Side chains at the interface of a minibinder and a DUF1269 protein

The surface we are looking at belongs to a DUF1269 domain-containing protein from Actinomycetota. It is a patch of largely hydrophobic strands, bordered by helices that mix nonpolar side chains with charged ones. A helical minibinder of 74 residues covered it, mainly with its first helix. All the structures here were generated by computer, and the effects on binding were predicted from them rather than measured.

Here is the target: MADNNQMLLYAAAYDTVDAALADMVAVEQLHKDEMIGKYDAAVIDQQDGKPHIVKRMDRSRMRAIPEMFGGGTLPRKELKEAAGVLTANQAGLIVAGEPTIEKGLDRAITGAAKVVKRSVDATTDEISSELQEALKS

And here is the starting binder: SLRRLILIIITVEALLEATGMSPQEKKAFVERMIRDMQRKLRNSSDPDERRTLRDKINVLKSILRDINREIAAQ

Predicted structure:
Amino acid sequence: MADNNQMLLYAAAYDTVDAALADMVAVEQLHKDEMIGKYDAAVIDQQDGKPHIVKRMDRSRMRAIPEMFGGGTLPRKELKEAAGVLTANQAGLIVAGEPTIEKGLDRAITGAAKVVKRSVDATTDEISSELQEALKS
Amino acid sequence: SLRRLILIIITVEALLEATGMSPQEKKAFVERMIRDMQRKLRNSSDPDERRTLRDKINVLKSILRDINREIAAQ
């Protein structure tokens, strides 16, 4: 059975922004070395009580997955919402990409105490049906 | 789009877990998000914005039900 637009998402929390940035660089290096495929990434934190995107991946390096990421990047407004989860002393790294990133990212993300992986393996129509059913309750 | 909405929810849930929040802390945070979006919905006159907010609120309520089940399982 051919893959049907599956995507993996990694979320990791850090005690410092510098630790999150270091892991983001490590992920970028894996891509440059052709150890992982297409991905998008962002480092987020909270500054002065406000959600903040510290650094985002350059869109020109996305290799054109615009339909999957809505223009080739993780959504800005949604990343700011997620950053609200963090305290003033925390930073987050969000990485999303093809399922092949899993092997590389497990080794590249070394600065976080906890790393959470999630997959999206349903089609848009299937997800719409499940959400509509859930919304009626 | 629907895929973007699902990505948002998965990202928020994954980060909540990655920060080490207890189920009770996750509940409080999600409830605050819902209240903030409900306030924005009441103050919005843009039909597209209202539809998007309703969809986000309802998916957050689904996450809240999962958190409540996690609490009850303790």

Each mutant was built on the best design so far, which I'll call the incumbent, and was compared with it.

Given L15->M + A18->G, the binder was predicted to bind worse. Both positions lay in its first helix, where L15 had rested against the target's A11, A82, V85 and L86, and A18 against the target's A12 and V116. The mutant could not be placed reliably. Glycine removes a side chain and tends to loosen a helix, while methionine is more flexible than leucine, so either change could have been responsible.

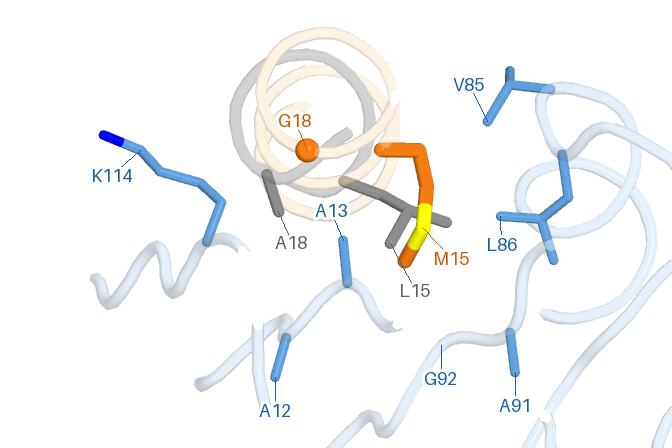
L15->M + A18->G near target residues A12, V85 and L86, with old side chains in gray, new ones in orange and the target's residues in blue. Throughout, dashed lines are the polar contacts of just the one model drawn; the text goes by what most predictions agree on, which may be fewer bonds.

E13->T, also in the first helix, was a probable impairment. The glutamate had formed a salt bridge with the target's R118, and with threonine no dependable binding geometry emerged. Threonine is short, neutral and less comfortable in a helix, so the lost charge pair was a plausible cause.

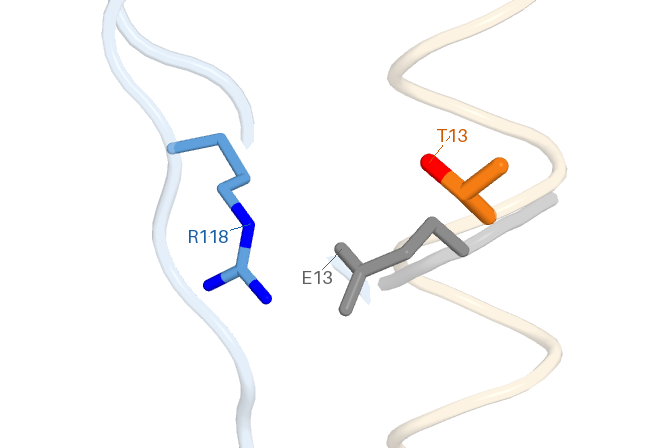
E13->T beside the target's R118.

The sequence containing I8->R bound more loosely in the prediction, and the starting design remained the incumbent. This first-helix isoleucine had leaned on the target's E78. You might expect arginine to suit an acidic neighbor, but the mutant's position on the target was too uncertain to show any such pairing. Perhaps the site needed nonpolar packing.

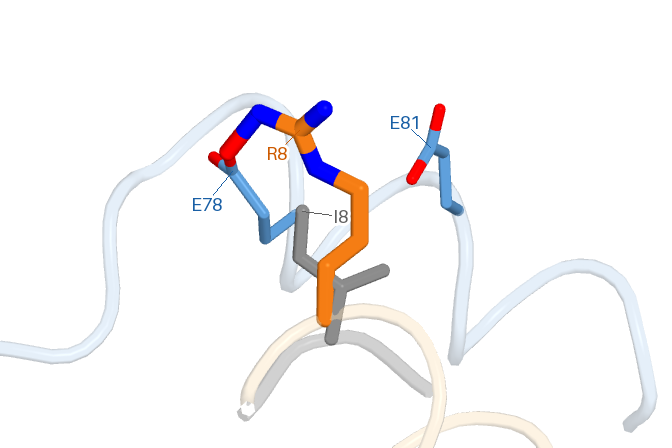
I8->R with the target's E78 and E81.

I9->R + A14->L is worth a look, because it improved predicted binding. In the first helix, I9 had lacked a steady partner, whereas arginine made a salt bridge to the target's E130. The binder's A14 had touched only V116 on the target, and leucine extended that to L9, A11, K117 and R118. Nearby, the binder's L15 gained the target's I44 and I94 while losing L86. Fuller coverage of the strands and the new charge pair could both have helped, and I can't separate them. Both mutations went into the new incumbent.

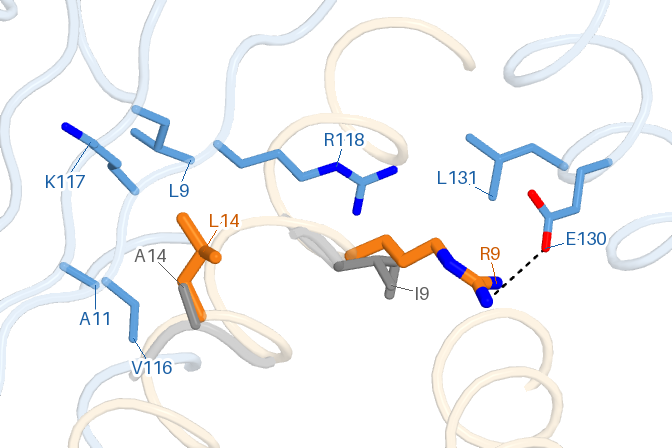
I9->R + A14->L among target residues L9, A11, V116, R118 and E130.

With R3->I added, the binder was expected to bind far worse. Near the start of the first helix, R3 had hydrogen-bonded to the backbone of the target's E67 and lain against M68, F69 and G70. The mutant found no convincing placement. A short side chain that branches close to the backbone may have been a poor shape for this stretch of the target.

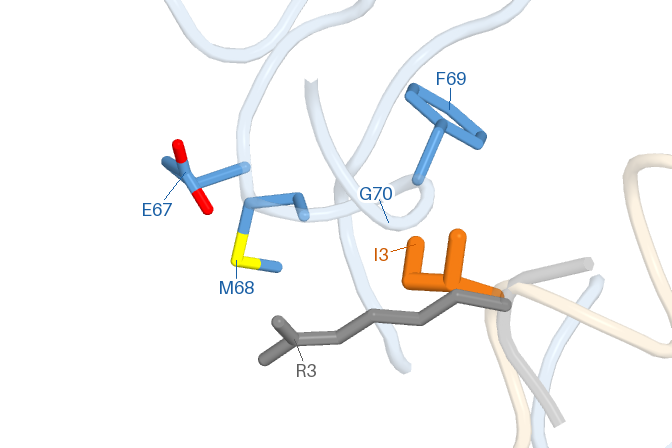
R3->I laid onto the earlier design's pose, beside target residues E67, M68, F69 and G70.

For L15->F, the verdict was a probable impairment, and a large one. The leucine had nestled among the target's A11, I44, A82, V85 and I94, between strands and helix. Phenylalanine left the arrangement of the complex unresolved. Since both side chains are hydrophobic, I would suspect the size and rigidity of the ring.

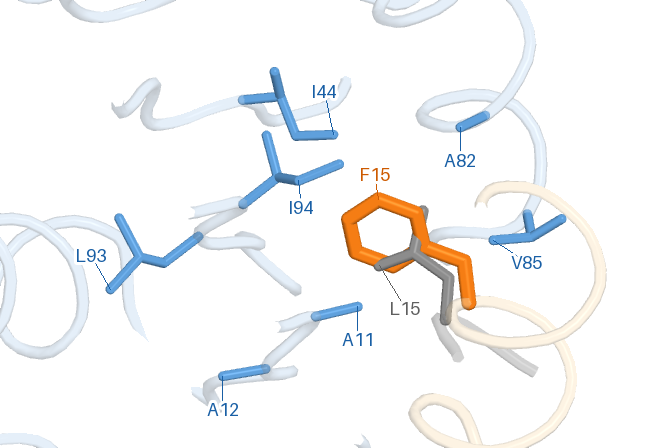
L15->F surrounded by the target's A11, I44, A82, V85 and I94.

The mutant carrying K56->R, in the third helix, was modelled as binding more loosely. Like lysine, arginine formed salt bridges with the target's E78 and E81, but it also pressed against the positively charged K77, which lysine had only approached. The binder's L2, L5 and I6 each lost a contact as well. Charge repulsion or a small shift of the binder might explain the result.

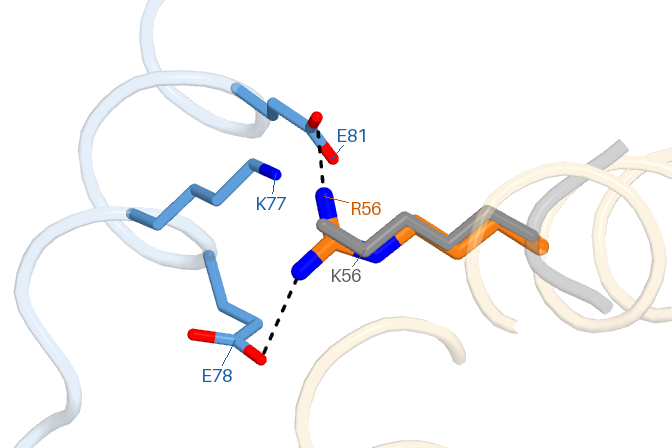
K56->R facing the target's K77, E78 and E81.

A18->Y deserves a moment, because it impaired computed binding. At the end of the first helix, alanine had fitted against the target's A11 and A12. No trustworthy complex was obtained with tyrosine, so crowding against that strand is only an inference. The incumbent stayed.

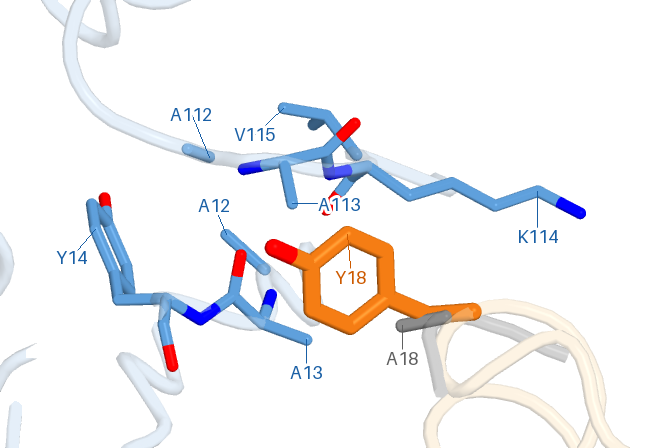
A18->Y laid onto the earlier design's pose, near target residues A12, A13, Y14 and K114.

When the binder was given I8->F, it was predicted to bind far better. Isoleucine had contacted the target's E78, and the ring reached both E78 and E81. Glutamate has a nonpolar stem beneath its charge, and a broad ring could plausibly cover such stems along a helix. Meanwhile the binder's R4 gained a salt bridge to the target's E78, and its K56 no longer sat close to the target's K77. This mutant became the incumbent.

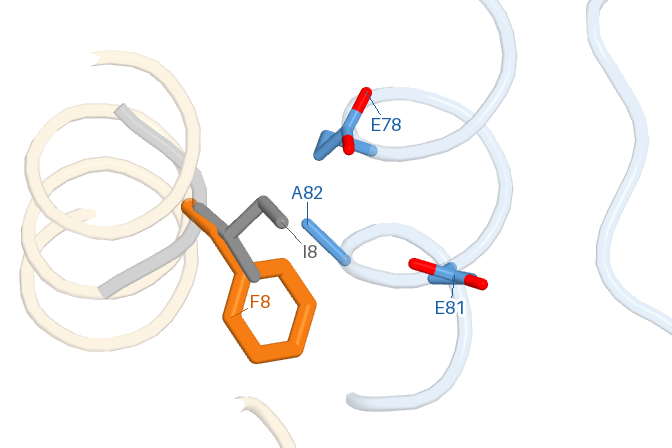
I8->F alongside the target's E78, E81 and A82.

E17->R + K56->I came out as a probable impairment. At binder position 17, in the first helix, arginine preserved the backbone hydrogen bond to the target's K114 and the contact with V116. At position 56, isoleucine gave up the salt bridges to the target's E78 and E81 and merely grazed E81. Those lost bridges were the most visible suspect, although the pairing prevents us from blaming either mutation alone.

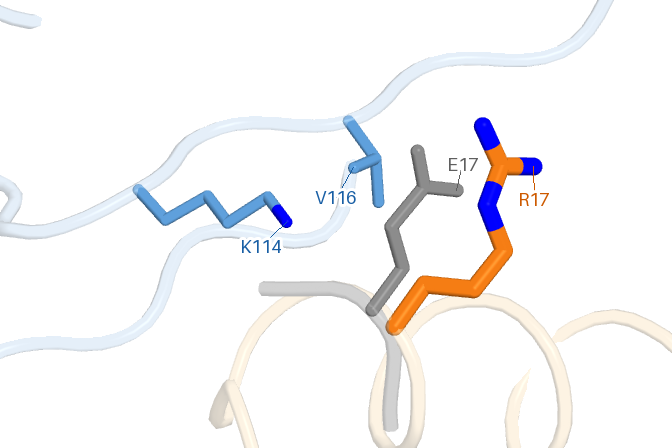
E17->R next to the target's K114 and V116.

The sequence containing D55->Q bound with about the same predicted tightness. Aspartate and glutamine both rested on the target's L135 from the third helix, which suggested that this contact did not depend on charge. The binder's N58 picked up the target's A134 without evident benefit, and the mutation was not kept.

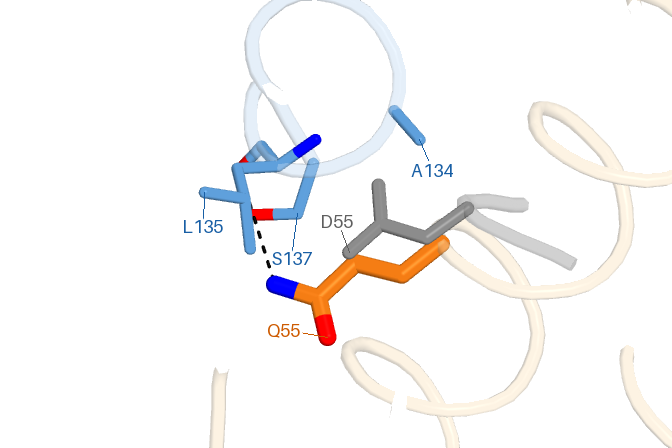
D55->Q near the target's A134, L135 and S137.

F29->T merits attention, because it improved modelled binding. From the second helix, phenylalanine had touched the target's V85, L86 and T87, while threonine touched only V85. Elsewhere, the binder's F8 gained the target's A82, and its R3 lost a hydrogen bond to the backbone of the target's M68. Removing bulk may have let the first helix settle, but the contacts gave no clear explanation. T29 was carried forward.

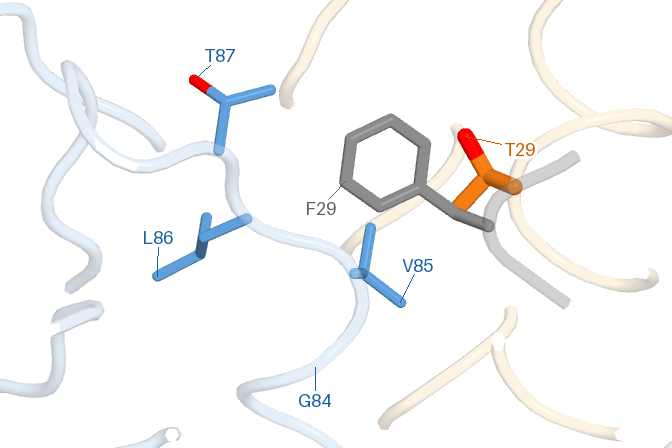
F29->T with target residues G84, V85, L86 and T87.

Given T52->D, the binder was likely to bind no differently. This third-helix threonine had made no consistent contact. Aspartate formed a salt bridge with the target's K77 but also came near its negatively charged E78 and E81. Attraction and repulsion may have cancelled on this mixed patch, and the incumbent was unchanged.

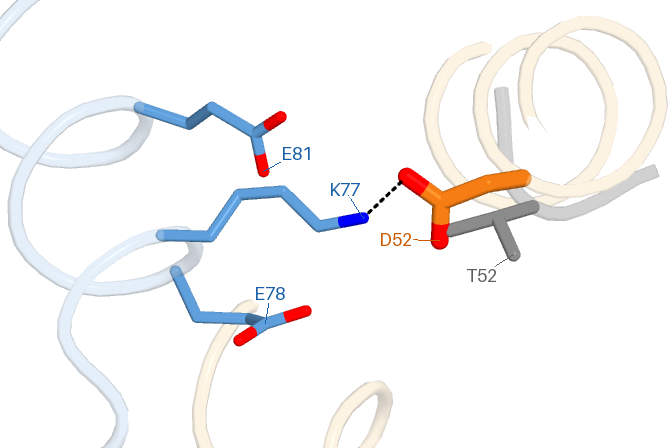
T52->D opposite the target's K77, E78 and E81.

The call on A18->W was a probable impairment, by a wide margin. Alanine had touched just A12 on the target, whereas tryptophan reached A13, L86, G92, K114 and V116. But the binder's L15 lost its contacts with the target's A11 and I94. Together with the tyrosine result, this suggested that bulk at position 18 disturbed the seating of the helix, at a cost the added surface could not repay.

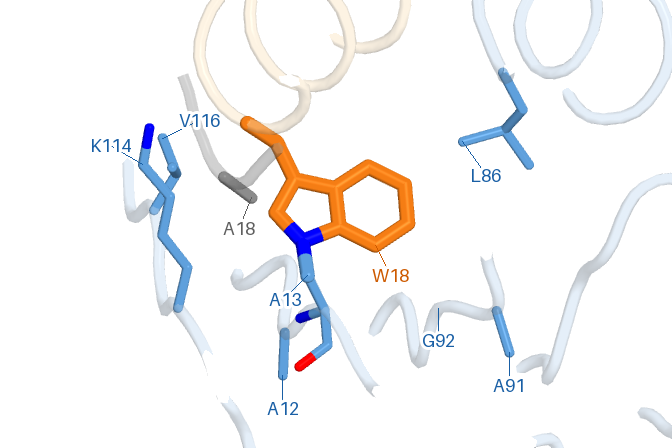
A18->W amid the target's A12, A13, L86, G92, K114 and V116.

The mutant with F8->R was computed to bind more loosely. Arginine made salt bridges to the target's E78 and E81, but lacked the ring's contact with A82. The binder's R4 also lost its bridge to the target's E78, and its T11 came away from the target's A82. Arginine had now fared worse than both isoleucine and phenylalanine here, which argued for nonpolar packing despite the acidic surroundings.

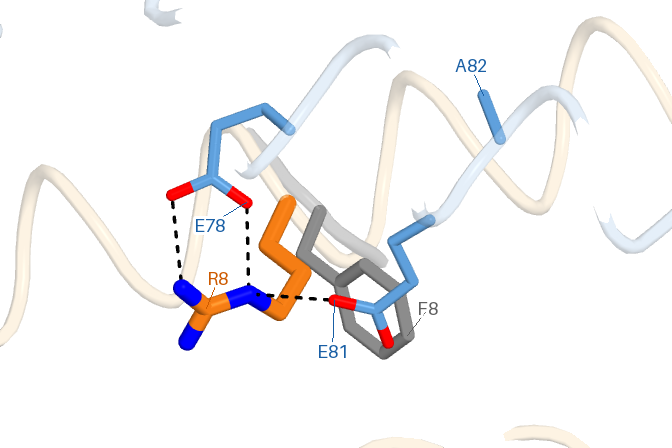
F8->R against the target's E78, E81 and A82.

T11->I + L15->F is worth examining, because it impaired predicted binding. In the first helix, isoleucine met the same target residues as threonine had, A82 and I94. Phenylalanine retained the target's A11, I44 and V85 but lost A82 and I94. That again suggested a poorly fitting ring, while leaving the effect of T11->I alone unknown. Neither mutation was retained.

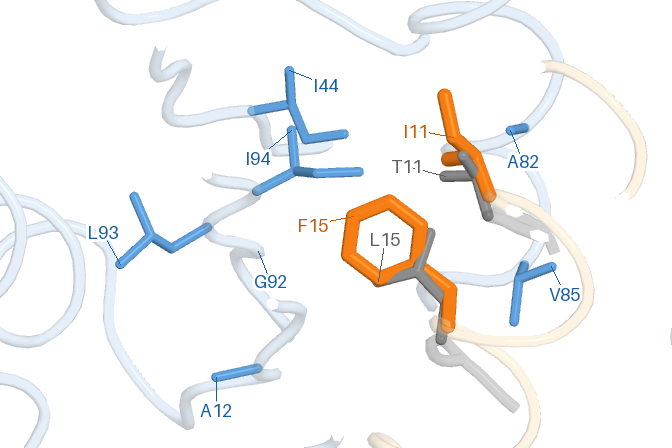
T11->I + L15->F among target residues I44, A82, V85 and I94.

With L15->F alone, this incumbent was expected to bind worse. The ring still touched the target's A11 and V85, but exchanged I44, A82 and I94 for A83 and G92. It apparently could not occupy the hollow as leucine did, consistent with the larger predicted loss on the earlier incumbent.

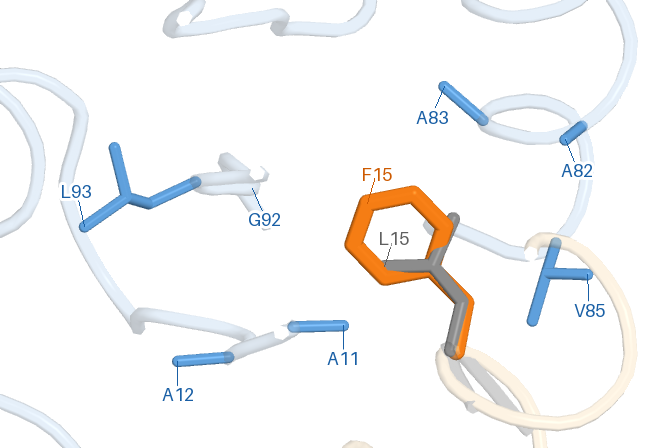
L15->F with the target's A11, A82, A83, V85 and G92.

R3->F was a probable wash, and was not adopted. In this incumbent the arginine simply lay against the target's F69, and phenylalanine did likewise. The binder's L5 and L7 gained contacts with the target's L131 and M7, respectively. A positive charge therefore seemed dispensable at position 3. The trouble with isoleucine may have been its shape, though it was tried on a different incumbent.

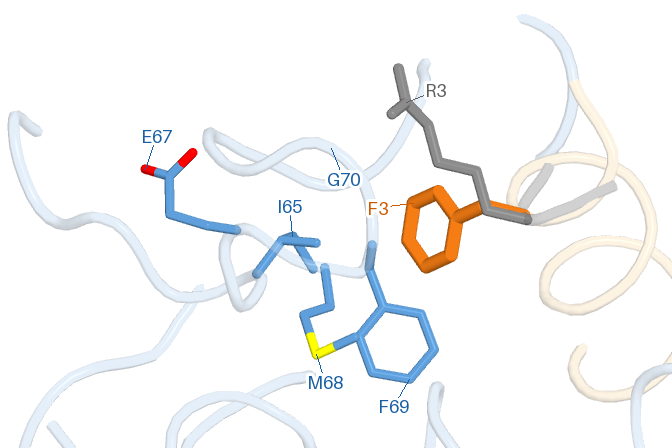
R3->F near the target's E67, M68, F69 and G70.

The best design overall carried I8->F + I9->R + A14->L + F29->T. It was predicted to bind far better than the start, and its interface was modelled with confidence.

Here is its sequence: SLRRLILFRITVELLLEATGMSPQEKKATVERMIRDMQRKLRNSSDPDERRTLRDKINVLKSILRDINREIAAQ

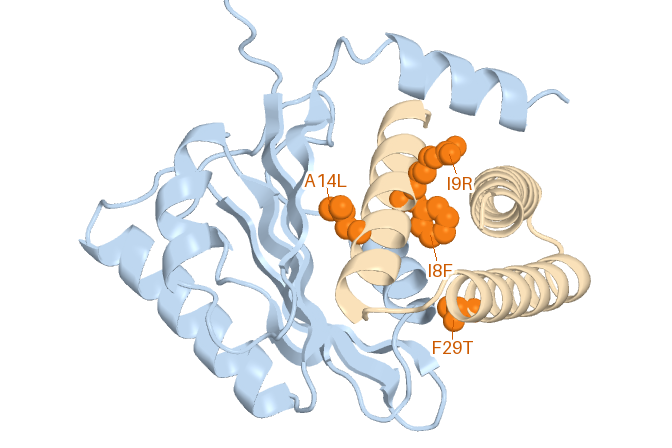
The whole final complex, with the target in pale blue, the binder in pale orange and the side chains that differ from the start as orange spheres.

So what does this target want from a binder? The predictions favored a first helix with a carefully sized hydrophobic face. That meant phenylalanine at position 8 across the target's E78, E81 and A82, leucine at 15 in the hollow by the target's I44 and I94, and a small alanine at 18. Leucine at 14 covered the strands and was favored together with arginine at 9, although that arginine's salt bridge was absent from the final model.

Around this face, the predictions favored glutamate at binder position 13 opposite the target's R118, lysine at 56 opposite the target's E78 and E81, and threonine over phenylalanine at 29. Position 3 accepted arginine or phenylalanine, and the polar swaps at 52 and 55 made little difference. The choices to avoid, on these predictions, were aromatic rings at 15 or 18, arginine at 8 or 56, threonine at 13 and isoleucine at 3. An extra salt bridge or a wider patch of contact was no assurance of better predicted binding, especially when it cost the first helix its close fit.